Substitutions in a nanobody against a Spo0A homolog

The target was a stage 0 sporulation protein A homolog from Bacillota, possibly a single domain of it: MNINEMTVLICDDSMFARKKLSMSISGFGVKAVYEAADGEEAVSKYKEFKPDVVFMDIIMPKVTGIEALKQIIAEDPDAKVIMASSVGTQSHLKDALKSGAVDFLQKPIADNDALNVLENVAKGVL

The starting nanobody had this sequence: QVKLEESGGGSVQTGGSLRLTCAASGRTDSVNTVGWFRQAPGKEREFVSGIILIVDLTGYADSVKGRFTISRDNAKNTVDLQMNSLKPEDTAIYYCAARNFFSIKYPAGSFAYWGQGTQVTVSS

Modelled complex:
């Protein structure tokens, strides 16, 4: 698929981080960008929109990013969820990967790292 | 940009052991996941074992679980596959593969870099 056919969900409780990434992703020319400010909203919007890619912060209120990931994967085993974290501990990374995340990025997410993820999903590599 | 080289293959009797080594060179900072695959004559290439390097998170095919162990050597920049209790059905060409992302799913098509393969033969 082409990047201009892709839909993306961005899940982060920091409005600044979420809007910054949303602007970058929109600038790459994707079809649509959806946003969630907590894990409960992330699950709800995944179910409604079935985005091609999810960027998911690990720490969020109500439902955590890892719990949201588990719920999304339980419903859609083929979901492409990339976890994002400013926390680099091995336990968080290991939990996310064991729960079915397809990649991990350190916050703040650089534009070229986000673009590389989208390209890899579009190529079918992820 | 990443070169992978397998070593340690050979012939062994049933019940024996071999240790395969995958050495990476070049842009090794882009190697985040290493997998071992194998292909027997007339069969499709199949997943054997994988490791996600940053967290040492390992995975195994059911057919090798409990007999094979994947590990890394940070000092040598190698990934090893210790193969114990070998059976004739383990006979195959074994390939090392690498990619830059972290999924615990190991489809062969997700791997960008491949070694040349090393033959393992297990005799009755």
């Amino acid at each position: 698929m082409n990047i201009n056919e892709m839909t993306v969900l961005i899940c982060d409780d920091s409005m600044f981080a979420r809007k910054k990434l949303s602007m970058s992703i929109s600038g790459f020319g994707v079809k649509a960008v959806y946003e969630a400010a907590d894990g409960e909203e992330a699950v709800s919007k995944y179910k409604e929109f079935k985005p091609d890619v999810v960027f998911m912060d690990i720490i969020m209120p109500k439902v955590t990013g890892i719990e949201a990931l588990k719920q999304i994967i339980a419903e859609d085993p083929d979901a492409k969820v990339i976890m994002a974290s400013s926390v680099g501990t091995q336990s968080h990374l290991k939990d996310a990967l064991k729960s079915g995340a397809v990649d991990f990025l350190q916050k703040p997410i650089a534009d070229n790292d986000a673009l590389n993820v989208l390209e890899n999903v579009a190529k079918g590599v992820l | 940009q990443v070169k992978l080289e397998e070593s340690g293959g050979g012939s062994v009797q049933t019940g024996g052991s071999l240790r395969l080594t995958c050495a990476a060179s070049g842009r090794t900072d882009s190697v985040n996941t290493v997998g071992w695959f194998r292909q027997a004559p007339g069969k499709e290439r199949e997943f054997v074992s994988g490791i996600i390097l940053i967290v040492d998170l390992t995975g195994y095919a059911d057919s090798v679980k409990g007999r094979f162990t994947i590990s890394r050597d940070n000092a040598k920049n190698t990934v090893d596959l210790q193969m114990n209790s070998l059976k004739p059905e383990d006979t195959a060409i074994y390939y090392c593969a690498a990619r830059n992302f972290f999924s615990i799913k190991y489809p062969a098509g997700s791997f960008a870099y491949w070694g040349q393969g090393t033959q393992v033969t297990v005799s009755s």

The site took in target helix residues Q90, L93, K94, L97, K98, N116 and N120, strand residues F104 to Q106, and loop residues including V102, D103, V125 and L126. Numbering runs sequentially along each chain, with no antibody scheme. All structures and binding changes here are computational predictions, not experimental observations. Each step altered the working design, the best one so far, and was compared with it.

The first step was I54R in CDR2. The starting nanobody could not be placed reliably on the target, so I54 had no known partners. The result was a predicted gain, and R54 was kept. It lay against target L93 and hydrogen-bonded through its backbone to target Q90. Arginine's long stem and polar tip may suit this mixed surface, though the cause is uncertain without an earlier pose.

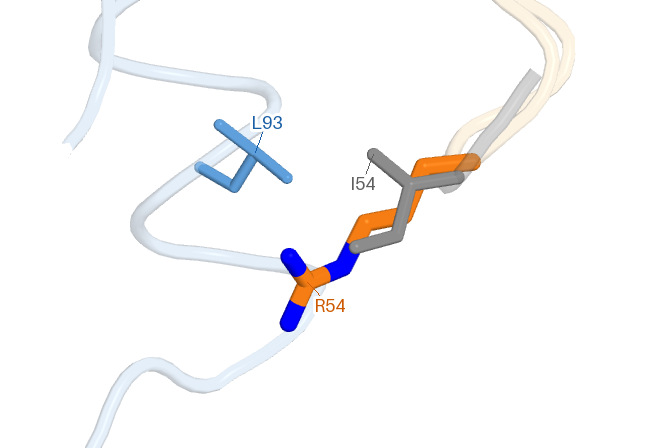
I54R beside target L93, with the old side chain gray, the new one orange and target residues blue. Dashes in these pictures mark polar contacts in a single prediction; the text counts only contacts that most of the models share.

Next came A108P in CDR3, where alanine made no lasting contact. Predicted binding was essentially unchanged, and A108 stayed. Proline was equally remote from the target, and the loss of binder F102's contact with target F104 made little difference.

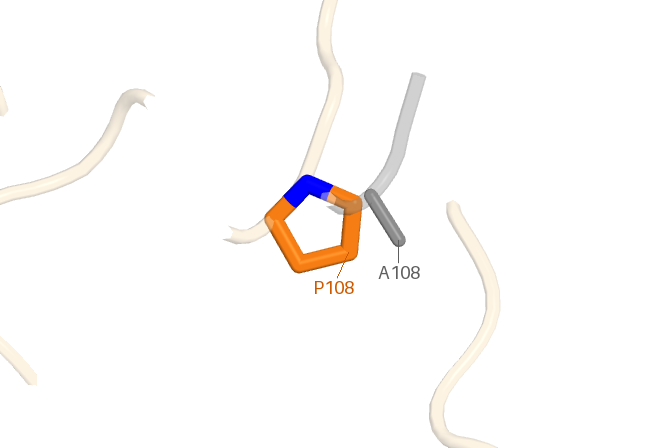
A108P, with no target residue near enough to draw.

In CDR1, N32K replaced an asparagine that had no steady partner. The prediction hardly moved, and the substitution was set aside. Lysine found no partner either, while binder F102 and S103 slipped from target F104 and V102, respectively.

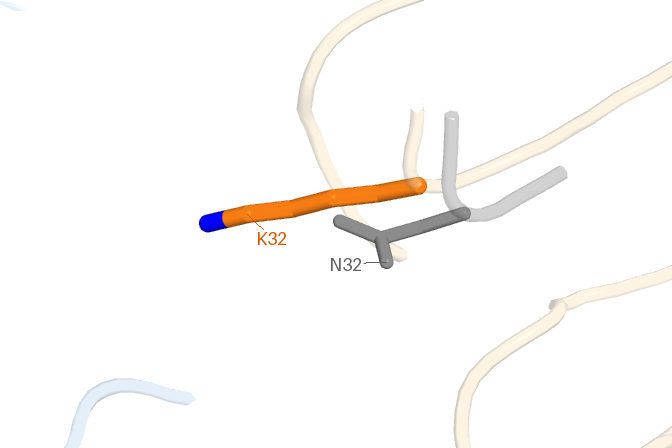
N32K, with no target residue within drawing range.

F101W enlarged a CDR3 ring that rested against target D103, V125 and L126. A predicted loss followed, and the nanobody no longer had a dependable pose. The bulkier indole may not have fitted the space that phenylalanine occupied.

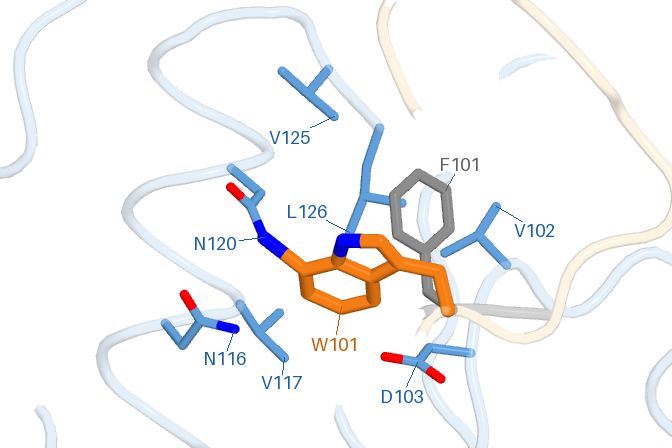
F101W among target residues including D103, N120, V125 and L126.

I104S put a small polar side chain where a CDR3 isoleucine touched target L97. This was neutral in the prediction, so I104 remained. Serine hydrogen-bonded to the backbone of L97, perhaps making up for the lost hydrophobic contact.

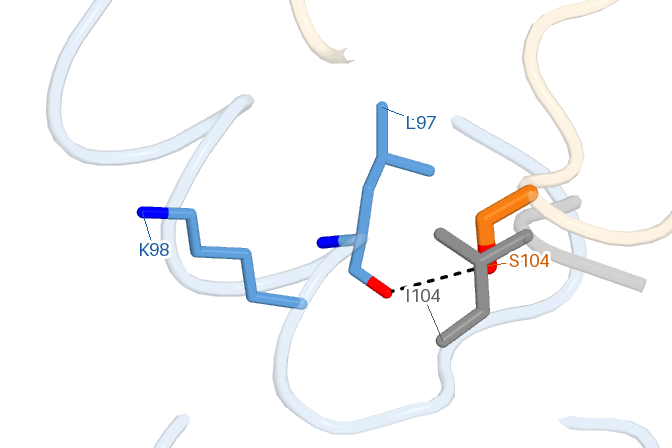
I104S near target L97 and K98.

L57P altered a CDR2 leucine lying against target L97 and K98. It brought a large predicted loss and left no reliable pose. Proline has less reach than leucine and restricts the backbone, so it could have both removed packing and distorted the loop.

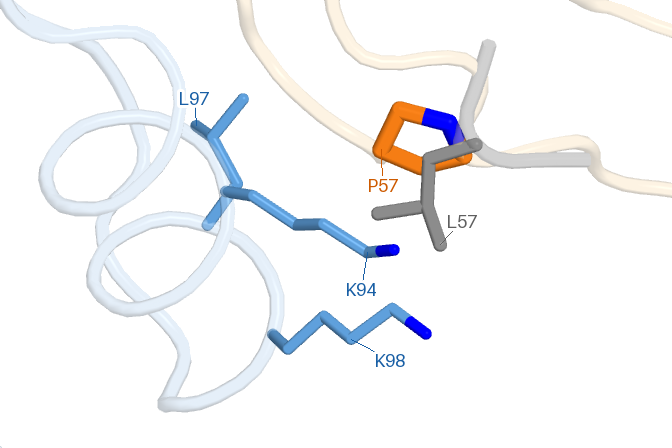
L57P facing target K94, L97 and K98.

F101R placed a positive charge at the binder position touching target D103, V125 and L126. The outcome was a predicted loss, with the complex no longer clearly defined. Although the acidic D103 was nearby, a flexible, charged side chain was probably a poor match for the valine and leucine.

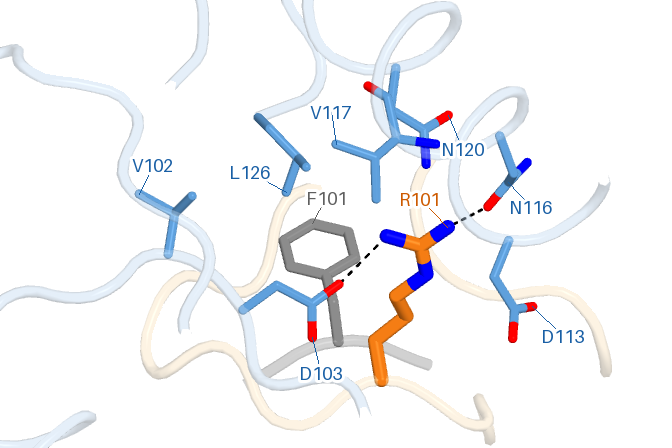
F101R with nearby target residues including D103, D113, N116 and L126.

F101Y added only a hydroxyl to the ring resting on those same target residues. This too gave a predicted loss and an uncertain pose. The hydroxyl may have lacked room, or been buried without a hydrogen-bonding partner.

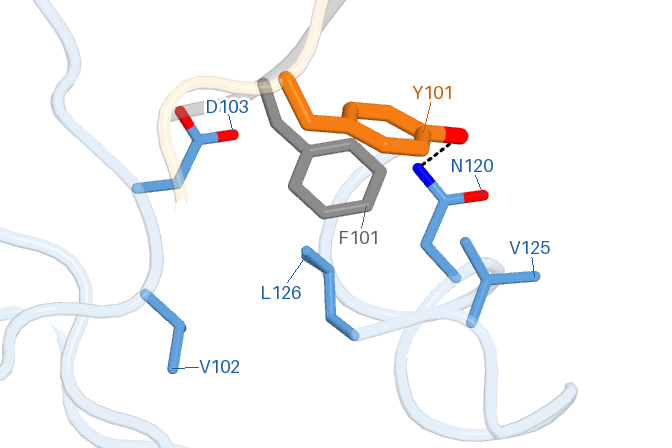
F101Y near target V102, D103, N120, V125 and L126.

L57I moved the branch point of the binder side chain that met target L97 and K98. No appreciable change was predicted, and leucine was retained. Isoleucine kept those contacts and reached target K94, while binder F102 picked up target L93 and binder F101 let go of target V125. Unlike proline, a similar aliphatic residue seemed able to do leucine's job.

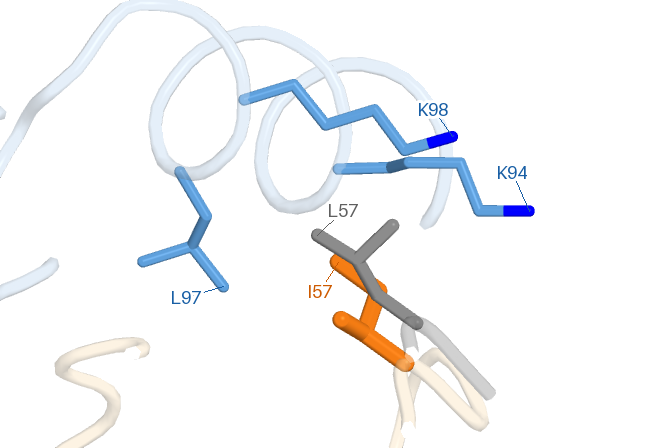
L57I alongside target K94, L97 and K98.

V55R replaced a CDR2 valine that sat against target L93 and K94. The predicted loss was large, and no trustworthy pose emerged. Arginine may have crowded the helix, and its charge may have been repelled by K94.

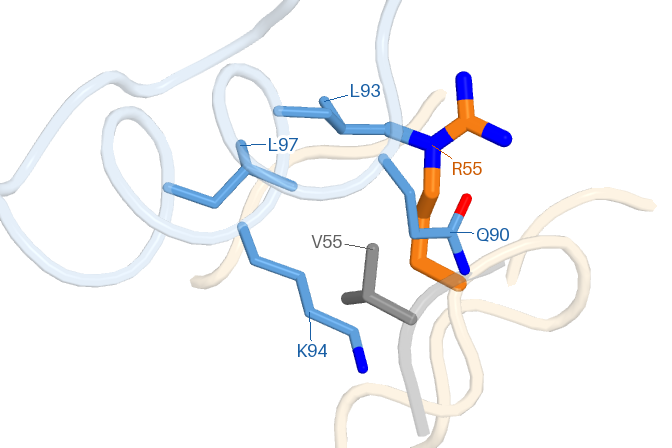
V55R next to target Q90, L93, K94 and L97.

F101H offered a smaller, more polar ring to target D103, V125 and L126 in place of phenylalanine. It produced a predicted loss, again without a settled pose. Since larger, charged and more polar replacements all fared worse, this spot probably favored both the shape and the nonpolar character of phenylalanine.

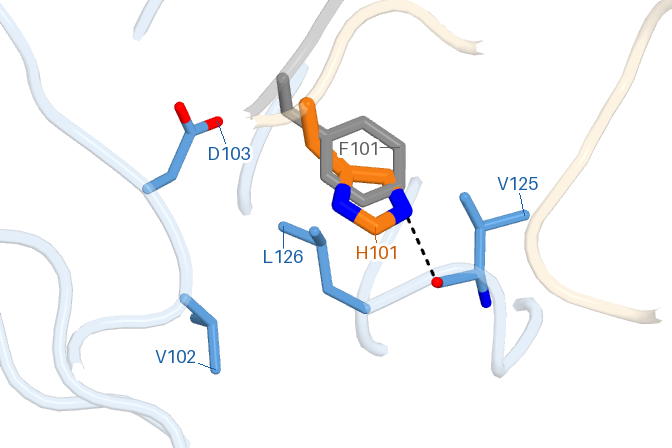
F101H beside target V102, D103, V125 and L126.

F102A removed the neighboring CDR3 ring, which contacted target L97 and F104. This was a predicted gain, and A102 joined R54 in the working design. Alanine still touched both residues, and its backbone now hydrogen-bonded to target D103, including a main-chain pairing. Binder R54 left target L93 and, with binder V55, met target F104, while binder N100 hydrogen-bonded to target N120. Removing bulk probably let the loop settle closer to the target.

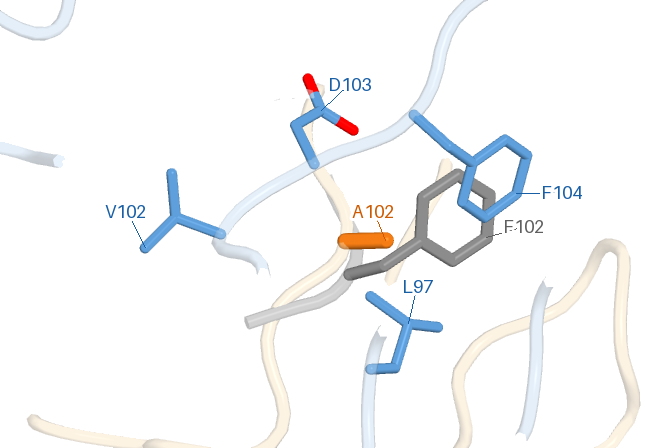
F102A with target L97, V102, D103 and F104.

S103G stripped the side chain from a CDR3 serine touching target V102. Predicted binding stayed level, and serine was left in place. Glycine only grazed target L97, A101 and V102, and binder A102 lost its main-chain pairing with target D103. Neither that bond nor the serine side chain appeared essential.

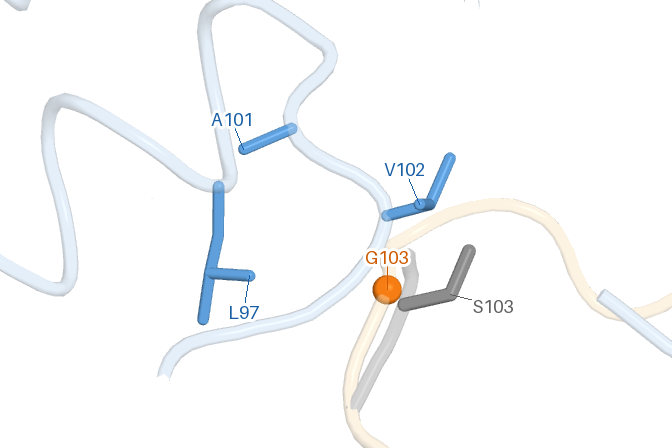
S103G near target L97, A101 and V102.

S110G changed a CDR3 serine that just brushed target V125. It yielded neither a predicted gain nor a loss and was not adopted. Glycine made the same faint contact, as might be expected at the rim of an interface.

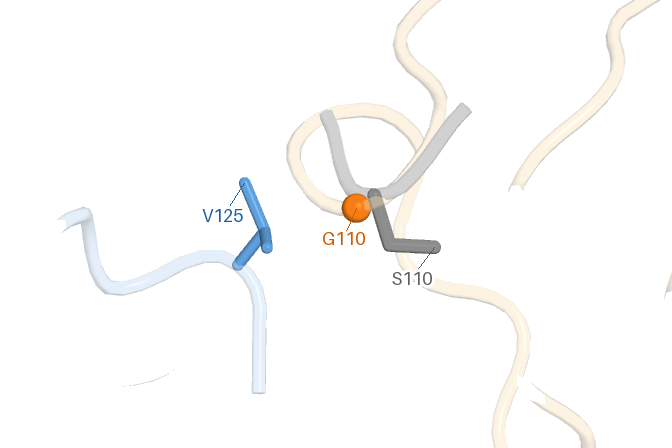
S110G beside target V125.

N32K was then tried in the design carrying A102, where binder N32 still had no steady contact. This time there was a predicted gain, and K32 was carried forward. Lysine formed a salt bridge with target D103 and a hydrogen bond to the backbone of target F104. Binder R54 gained a hydrogen bond to target Q106, and binder S103 paired its backbone with that of target V102. Meanwhile binder V55 left target F104, and binder A102 lost its main-chain pairing with D103. Only F102A distinguished this step from the earlier N32K, so the smaller residue probably brought D103 within lysine's reach.

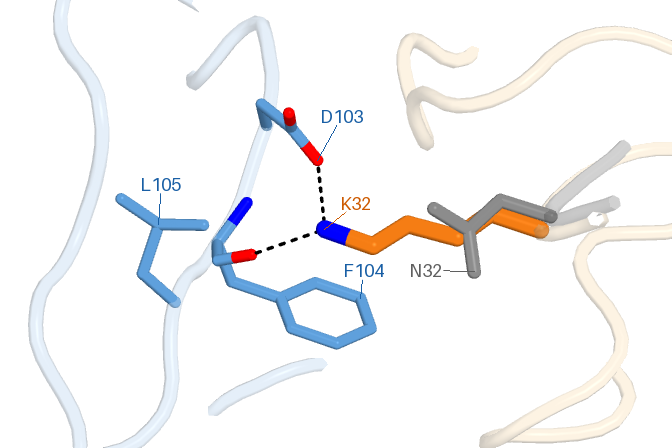
N32K near target D103, F104 and L105.

K32L exchanged the binder lysine bonded to target D103 and F104 for a nonpolar residue. A large predicted loss resulted. Leucine held no steady contact, and binder S103 lost its backbone pairing with target V102. Binder V55 and A102 recovered their earlier contacts, but that did not compensate. Leucine can form neither of lysine's side-chain bonds, and it may also suit these polar surroundings less well than asparagine did.

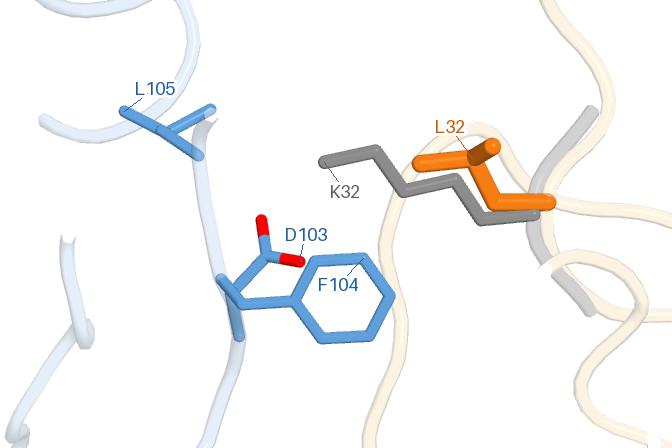
K32L near target D103, F104 and L105.

A102P replaced the binder alanine that touched target L97 and F104 and hydrogen-bonded through its backbone to target D103. The model returned a predicted loss. Proline lay against L97 and D103 without that hydrogen bond. Binder K32 lost its bonds to D103 and F104, and binder F101 left D103, although binder R54 regained target L93. Proline has no backbone NH to donate, and its ring probably disturbed the close fit that alanine allowed.

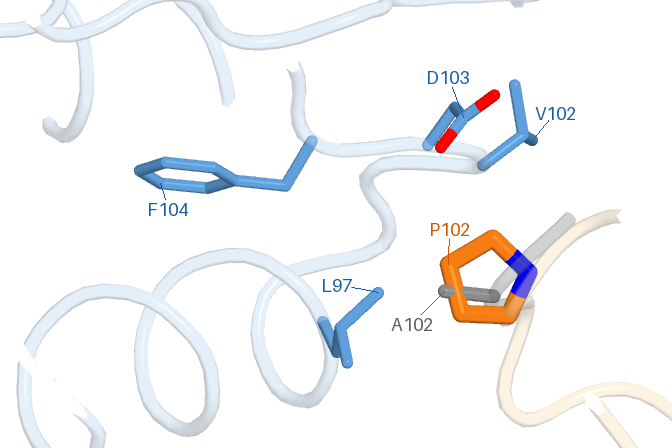
A102P with target L97, V102, D103 and F104.

The best design overall carried I54R, F102A and N32K. It showed a large predicted gain over the start, with an interface modelled at moderate confidence: QVKLEESGGGSVQTGGSLRLTCAASGRTDSVKTVGWFRQAPGKEREFVSGIILRVDLTGYADSVKGRFTISRDNAKNTVDLQMNSLKPEDTAIYYCAARNFASIKYPAGSFAYWGQGTQVTVSS

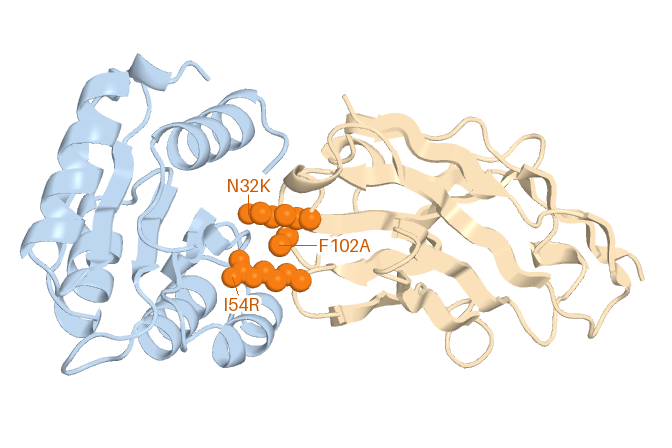
The whole final complex, with the target pale blue, the binder pale orange and side chains that differ from the start as orange spheres.

For this target, the predictions favored polar bonds around D103 and F104, flanked by hydrophobic packing. Lysine at binder position 32 supplied the salt bridge to target D103, but helped only once position 102 was alanine, small and able to bond through its backbone. Binder position 101 did best with phenylalanine against target V125 and L126. Arginine at binder position 54 hydrogen-bonded to target Q90 and Q106 and lay against F104, while binder N100 bonded to target N116 and N120. Around target L97, binder I52, L57 and I104 provided aliphatic cover, with isoleucine also acceptable at 57 and serine at 104.

The predictions argued against proline at binder positions 57 and 102, leucine at 32, arginine at 55, and tryptophan, tyrosine, histidine or arginine at 101. The substitutions tried at 103, 108 and 110 mattered little.